# Fitting an Antibody to a Helix and a Strand Edge

A site built from a helix and neighbouring strands poses a mixed chemical problem: a binder has to cover nonpolar side chains, satisfy exposed backbone groups and accommodate charges at the rim. Here that site belonged to an ATP-grasp ribosomal peptide maturase from Streptomycetaceae, and the binder was an antibody Fv. All structures and binding effects came from computation, not experiment.

Target sequence: MFQAKVDKAFDVRVTAVGDRLFGVRIDSPDIDWRHRQNLMTCTPVEVPESVACAVMVYLAELRLIYGAFDFAVTASGDWYFLECNPNGQWAWQPPETVEAIAQAIADQLEKGPDA

Starting design: VH: QVQLVQSGAEVKKPGSSVKVSCKASGGNFSLQNIHWVRQAPGQGLEWMGGILTMFNITDYNQRFKGRVTITADESTSTAYMELSSLRSEDTAVYYCARPGRNVELLPVLLYWGQGTLVTVSS VL: DIVMTQTPLSLSVTPGQPASISCRSSQSLLFFRGITLLHWYLQKPGQSPQLLIYFVSRRFSGVPDRFSGSGSGTDFTLKISRVEAEDVGVYYCMQNVEPPRTFGQGTKLEIK

The prefixes H: and L: mark the antibody's heavy and light chains, and unprefixed numbered residues belong to the target. Numbering is sequential along each chain. Each mutant was made from the working design, the best so far, and its mutations were kept only where stated.

## The strand edge and the helix face

Mutant 1 changed H:Asn102 to Phe and H:Tyr111 to Thr, and was predicted to bind more weakly than the starting design. H:Phe102 lay against Tyr80 as the asparagine had, while H:111 made no stable contact in either form. However, the binder shifted, parting H:Val103 from Val51 and Trp79, and H:Leu106 from Ala54. Either mutation might have disturbed the seating of CDR-H3.

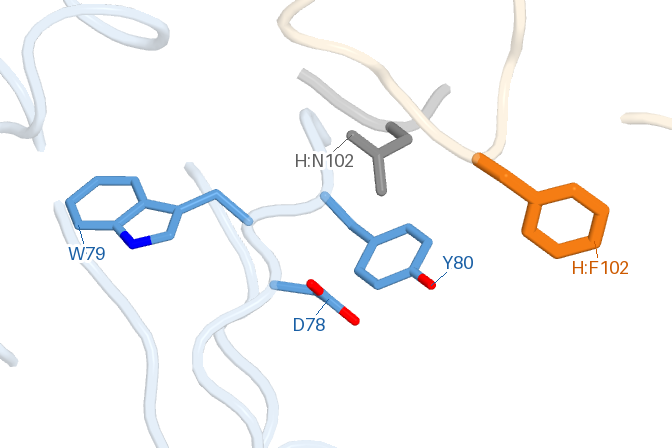
H:Asn102 to Phe beside Asp78, Trp79 and Tyr80, with the old side chain gray, the new one orange and target residues blue. Here and below, any dashes link polar atoms that lie close in one sampled model; the text counts only contacts that most of the models share.

In mutant 2, L:Phe32 to Trp with L:Arg33 to Phe was computed to be a strongly affinity-reducing change. L:Phe32 had covered Asp19, Leu21, Ala52 and Met56, and L:Arg33 had formed a salt bridge with Glu49. The mutant could not be placed reliably, so crowding by the new rings and loss of the charge pair remained conjectures.

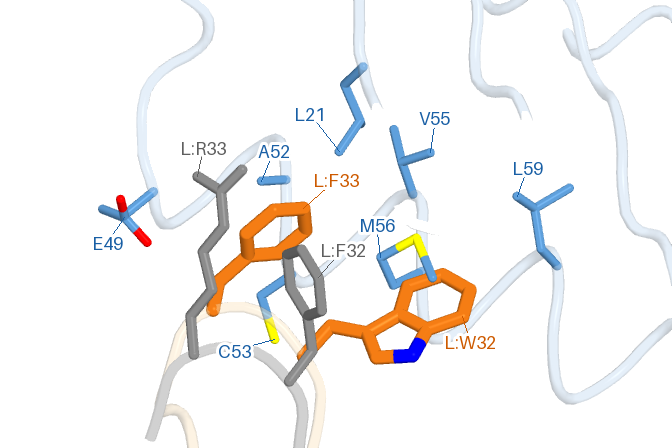
L:Phe32 to Trp and L:Arg33 to Phe, overlaid on the earlier pose near Leu21, Glu49 and Met56.

Mutant 3, H:Leu106 to Asn with L:Arg33 to Asn, was expected to be a far inferior binder to the working design. The leucine had rested on Ala54 and Phe81, and the arginine had paired with Glu49. No dependable complex emerged, but a polar amide would probably be costly to bury in the leucine's place, and asparagine could not replace the arginine's charge.

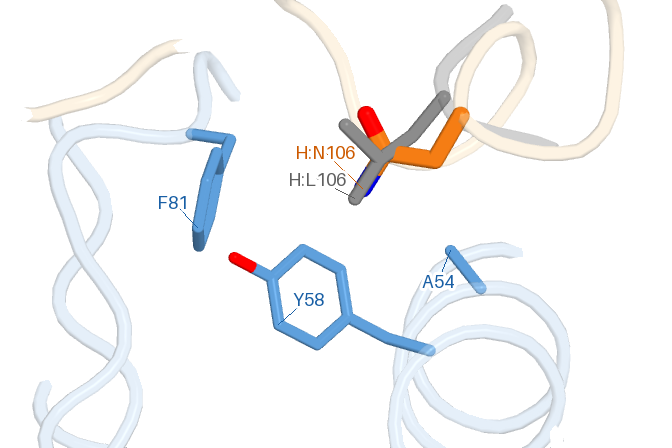
H:Leu106 to Asn, overlaid on the earlier pose near Ala54, Tyr58 and Phe81.

For mutant 4, H:Arg101 to Gly with L:Phe31 to Ile, predicted affinity was much lower. H:Arg101 had made a backbone-to-backbone hydrogen bond with Phe81, and L:Phe31 had covered Met56 and Val57. The new binding geometry was uncertain. Glycine might have loosened the loop, or isoleucine might have covered the helix poorly.

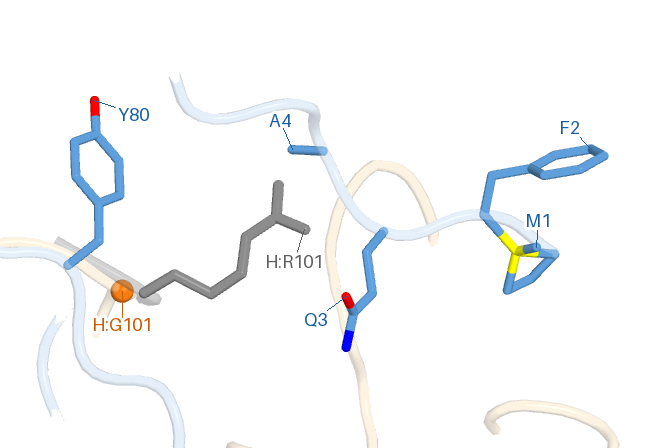
H:Arg101 to Gly, shown with Met1, Phe2 and Tyr80.

Mutant 5 combined H:Pro107 to Trp with L:Pro99 to Val, and its modelled binding was weaker. The tryptophan extended the proline's contact with Ala54 to Cys53 and Val57, while L:Val99 lost a faint contact with Ala60. Despite some new packing elsewhere, H:Leu106 left Ala54, L:Phe55 left Cys53, and H:Asp59 approached the like charge of Glu61. The large ring may have gained its place at its neighbours' expense.

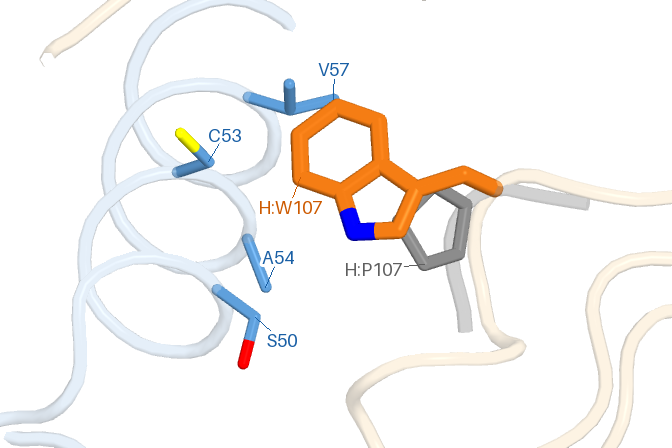
H:Pro107 to Trp near Cys53, Ala54 and Val57, with the old binder overlaid on the new pose.

## The charged rim

In mutant 6, H:Arg101 to Gln with L:Arg33 to Lys was predicted to be roughly affinity-neutral. The glutamine preserved the backbone bond to Phe81 and touched Tyr80, and H:Asn33 reached Tyr58. The lysine stayed against Glu49 without a salt bridge, so gains and losses may have cancelled.

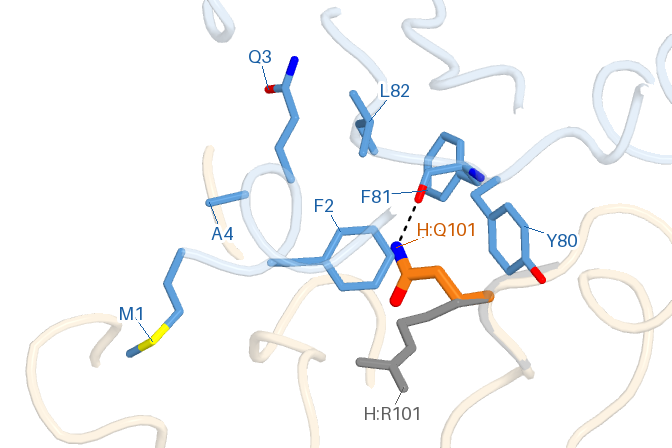
H:Arg101 to Gln, shown with Phe2, Tyr80, Phe81 and Leu82.

Mutant 7, H:His35 to Lys with L:Pro99 to Arg, was expected to bind on a par with the working design. Both original residues had only grazed the target. The lysine formed a salt bridge with Glu61, and the arginine hydrogen-bonded to the backbone of Ala60 and Glu61. It also pressed against the positive Arg63, whose salt bridge with H:Asp59 disappeared, plausibly offsetting those gains.

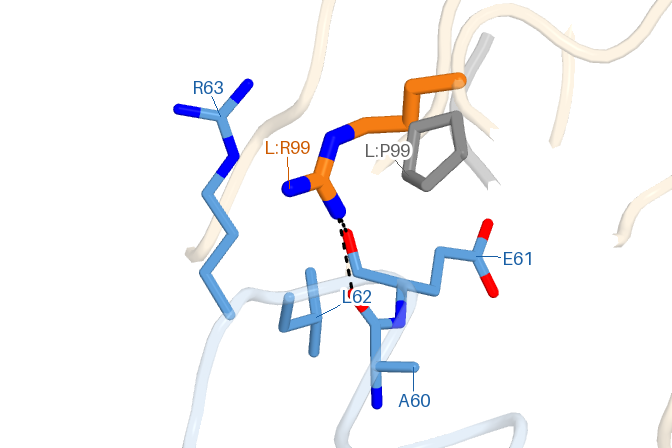
L:Pro99 to Arg beside Ala60, Glu61 and Arg63.

## The nonpolar groove and its borders

For mutant 8, H:Val103 to Asn with L:Leu37 to Phe, computed affinity was far lower. The valine had nestled among Val51, Phe71 and Trp79, pairing its backbone with that of Trp79, whereas L:Leu37 had merely brushed Cys53 and Val57. No trustworthy structure resulted. An amide in the valine's nonpolar pocket was a likely penalty, although the added ring could also have interfered.

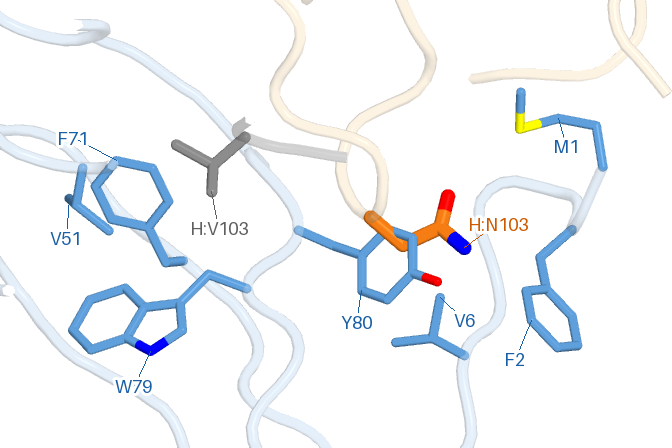
H:Val103 to Asn, overlaid on the earlier pose near Val51, Phe71 and Trp79.

Mutant 9 changed H:Phe55 to Leu and H:Leu106 to Met, and was predicted to bind more tightly. H:Leu55 retained the contacts with Cys84 and Pro86. The methionine kept Ala54 and Phe81 and added Tyr58, suggesting that a longer, flexible chain filled the space between helix and strand better. H:Gln32 and H:Asn33 also gained packing, while H:Leu31 and L:Phe55 lost some. Both mutations entered the working design.

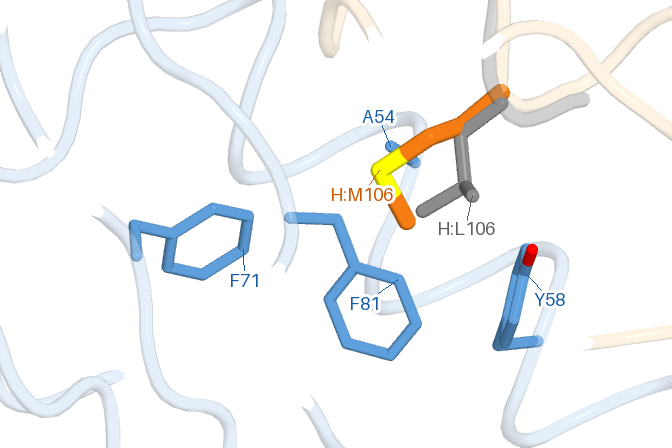
H:Leu106 to Met among Ala54, Tyr58, Phe71 and Phe81.

In mutant 10, H:Asn33 to Trp, H:Met54 to Val and L:Arg33 to Glu together sharply reduced predicted affinity. The original residues had met Tyr58, Glu83 and Glu49, respectively, and the new contacts could not be established. Glutamate presumably repelled Glu49, and tryptophan may have been too bulky beside Tyr58.

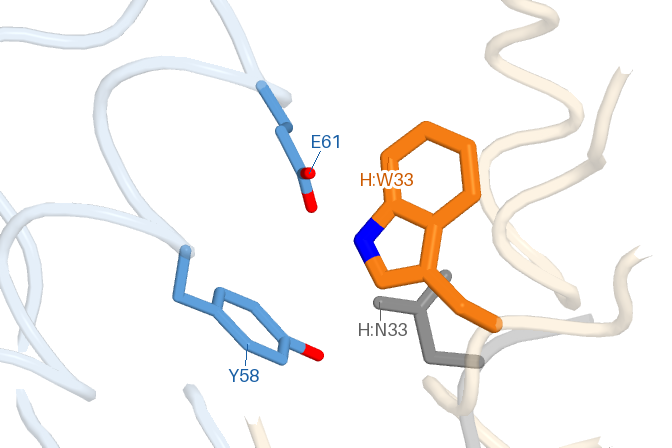
H:Asn33 to Trp, shown with Tyr58 and Glu61.

Mutant 11, H:Gln32 to Lys with L:Phe32 to Val, was modelled as about equal to the working design. The lysine exchanged packing against Phe81 for a glancing contact with Glu83, and the valine retained only Met56. H:Leu55 left Cys84, but other CDR-H2 residues gained contacts with Tyr58, Leu62 and Pro86, perhaps compensating.

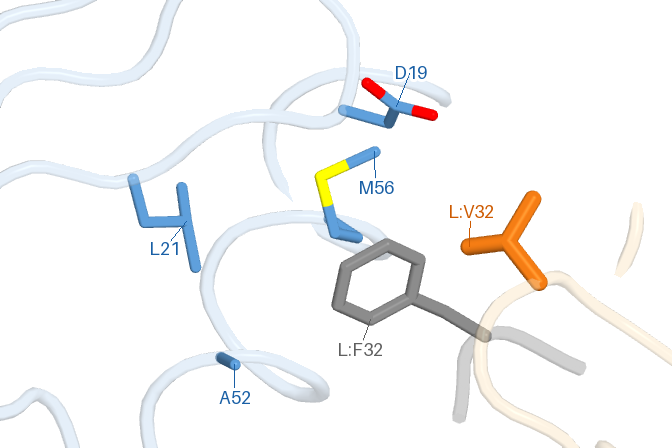
L:Phe32 to Val near Asp19, Leu21, Ala52 and Met56.

For mutant 12, H:His35 to Thr with H:Pro99 to Phe, expected affinity was much lower. Threonine lost the histidine's slight contact with Glu61, while phenylalanine leaned on Tyr58, which proline had scarcely reached. Although H:Leu31 gained Glu83, other heavy-chain contacts with Tyr80, Phe81 and Cys84 vanished. Together, the mutations may have distorted the support beneath the loops.

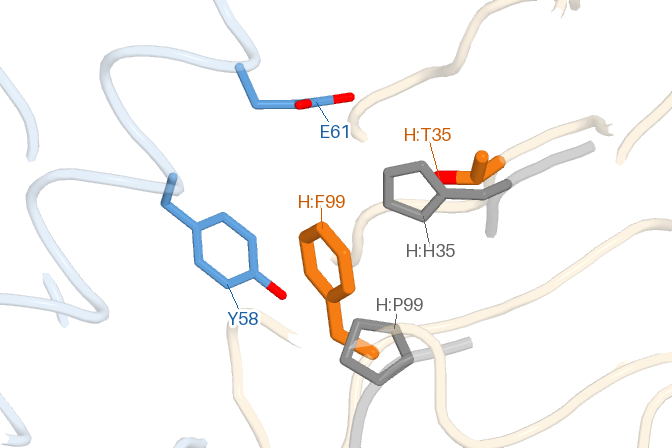
H:Pro99 to Phe and H:His35 to Thr near Tyr58 and Glu61.

## The surfaces flanking the groove

Mutant 13 changed H:Pro99 to Leu, H:Asn102 to His and L:Phe55 to Val, and its computed binding was tighter. Where asparagine had only skimmed the strand, histidine hydrogen-bonded to Asp78 and lay against it and Tyr80. H:Leu99 remained marginal at Tyr58, L:Val55 lost a faint contact with Cys53, and packing elsewhere was both gained and lost. The histidine offered the clearest explanation, though its effect was not isolated. All three mutations were carried forward.

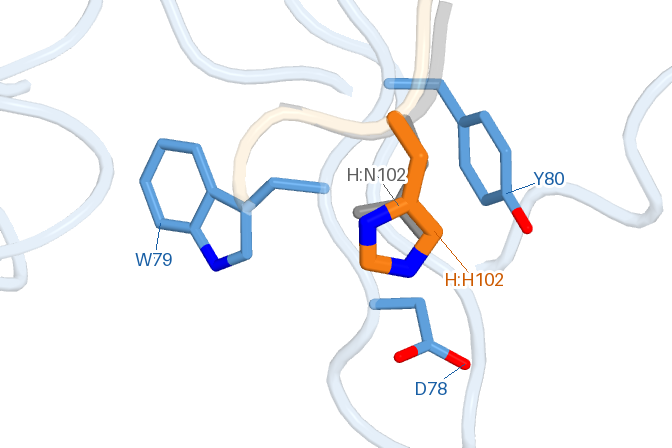
H:Asn102 to His beside Asp78, Trp79 and Tyr80.

In mutant 14, L:Phe32 to Glu with L:Arg33 to Val was predicted to reduce affinity greatly. Glutamate only grazed Met56, abandoning Asp19, Ala52 and Cys53, and valine touched Cys53 in place of the Glu49 salt bridge. The binder shifted and shed heavy-chain contacts too. A carboxylate probably suited this nonpolar patch with acidic neighbours poorly.

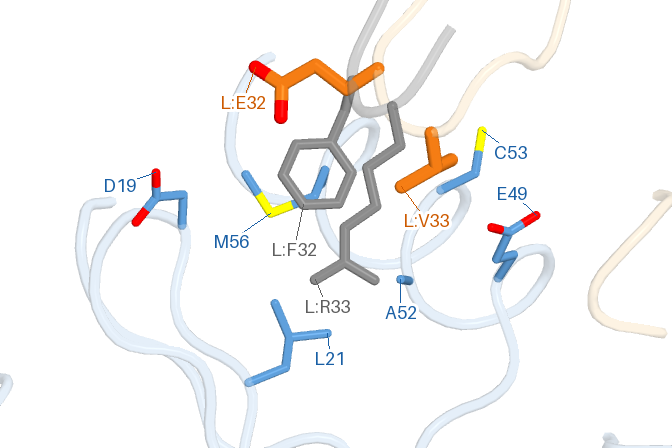
L:Phe32 to Glu and L:Arg33 to Val near Asp19, Glu49, Cys53 and Met56.

Mutant 15, combining H:Leu52 to Ile, H:Gly100 to Glu and H:Arg101 to Ser, was expected to be an inferior binder. Isoleucine kept Leu62 but lost Glu61, while H:Ile57 regained Leu62. Glutamate, like glycine, hardly engaged the target, and serine preserved the backbone bond to Phe81. These small differences did not clearly explain the decline.

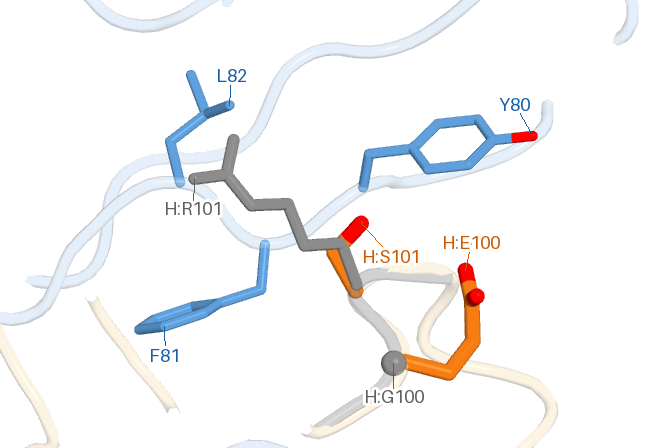
H:Arg101 to Ser and H:Gly100 to Glu beside Tyr80, Phe81 and Leu82.

For mutant 16, H:Asn33 to Met with H:Arg101 to Gln, predicted affinity was higher. Methionine settled against Tyr58 and Leu62, where asparagine had made little contact, and glutamine maintained the bond to Phe81. Some packing elsewhere was lost, but H:Leu31 gained Glu83, Asn85 and a backbone hydrogen bond with Cys84. Because the glutamine had also appeared in a neutral pair, methionine seemed the likelier contributor, though this was unproven. Both mutations were kept.

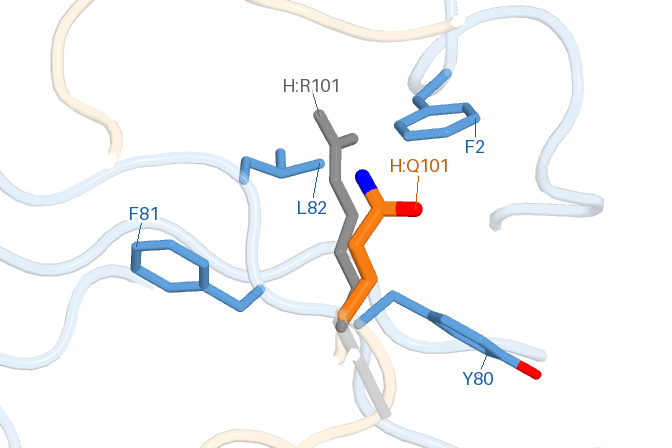
H:Arg101 to Gln near Phe2, Tyr80, Phe81 and Leu82.

## The whole interface

Mutant 16 was the best design overall, with a confidently modelled interface and far better predicted binding than the start. It carried H:Asn33 to Met, H:Phe55 to Leu, H:Pro99 to Leu, H:Arg101 to Gln, H:Asn102 to His, H:Leu106 to Met and L:Phe55 to Val.

Final design: VH: QVQLVQSGAEVKKPGSSVKVSCKASGGNFSLQMIHWVRQAPGQGLEWMGGILTMLNITDYNQRFKGRVTITADESTSTAYMELSSLRSEDTAVYYCARLGQHVELMPVLLYWGQGTLVTVSS VL: DIVMTQTPLSLSVTPGQPASISCRSSQSLLFFRGITLLHWYLQKPGQSPQLLIYVVSRRFSGVPDRFSGSGSGTDFTLKISRVEAEDVGVYYCMQNVEPPRTFGQGTKLEIK

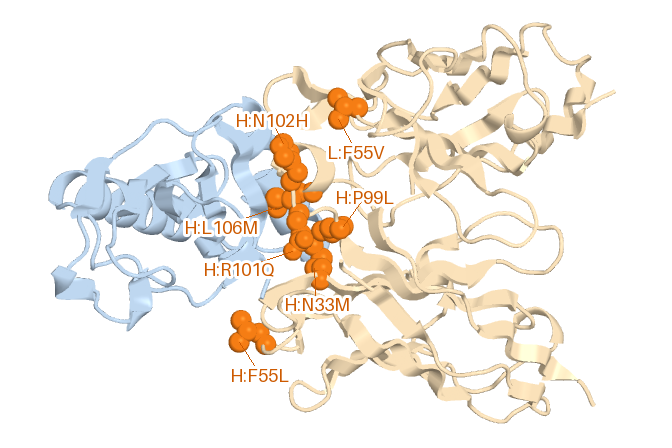
The final complex, with the target pale blue, the binder pale orange and side chains that differ from the start as orange spheres.

Since mutations always came in groups, preferences at single positions remained inferences. The predictions favored a nonpolar centre, with compact H:Val103 against Val51, Phe71 and Trp79, and flexible methionines at H:33 and H:106 around Tyr58. Along the strands, they favored backbone hydrogen bonds from H:31, H:101 and H:103, with a histidine at H:102 able to bond to Asp78. On the helix, they favored nonpolar cover from L:Phe31 and L:Phe32, although valine was tolerated at L:32. Complementary charges completed the rim, pairing L:Arg33 with Glu49, L:Arg101 with Glu61 and H:Asp59 with Arg63.

The predictions disfavored combinations that put polar groups at H:103, H:106 or L:32, removed the positive charge at L:33, or introduced bulky aromatic rings at H:33, H:99 or H:107.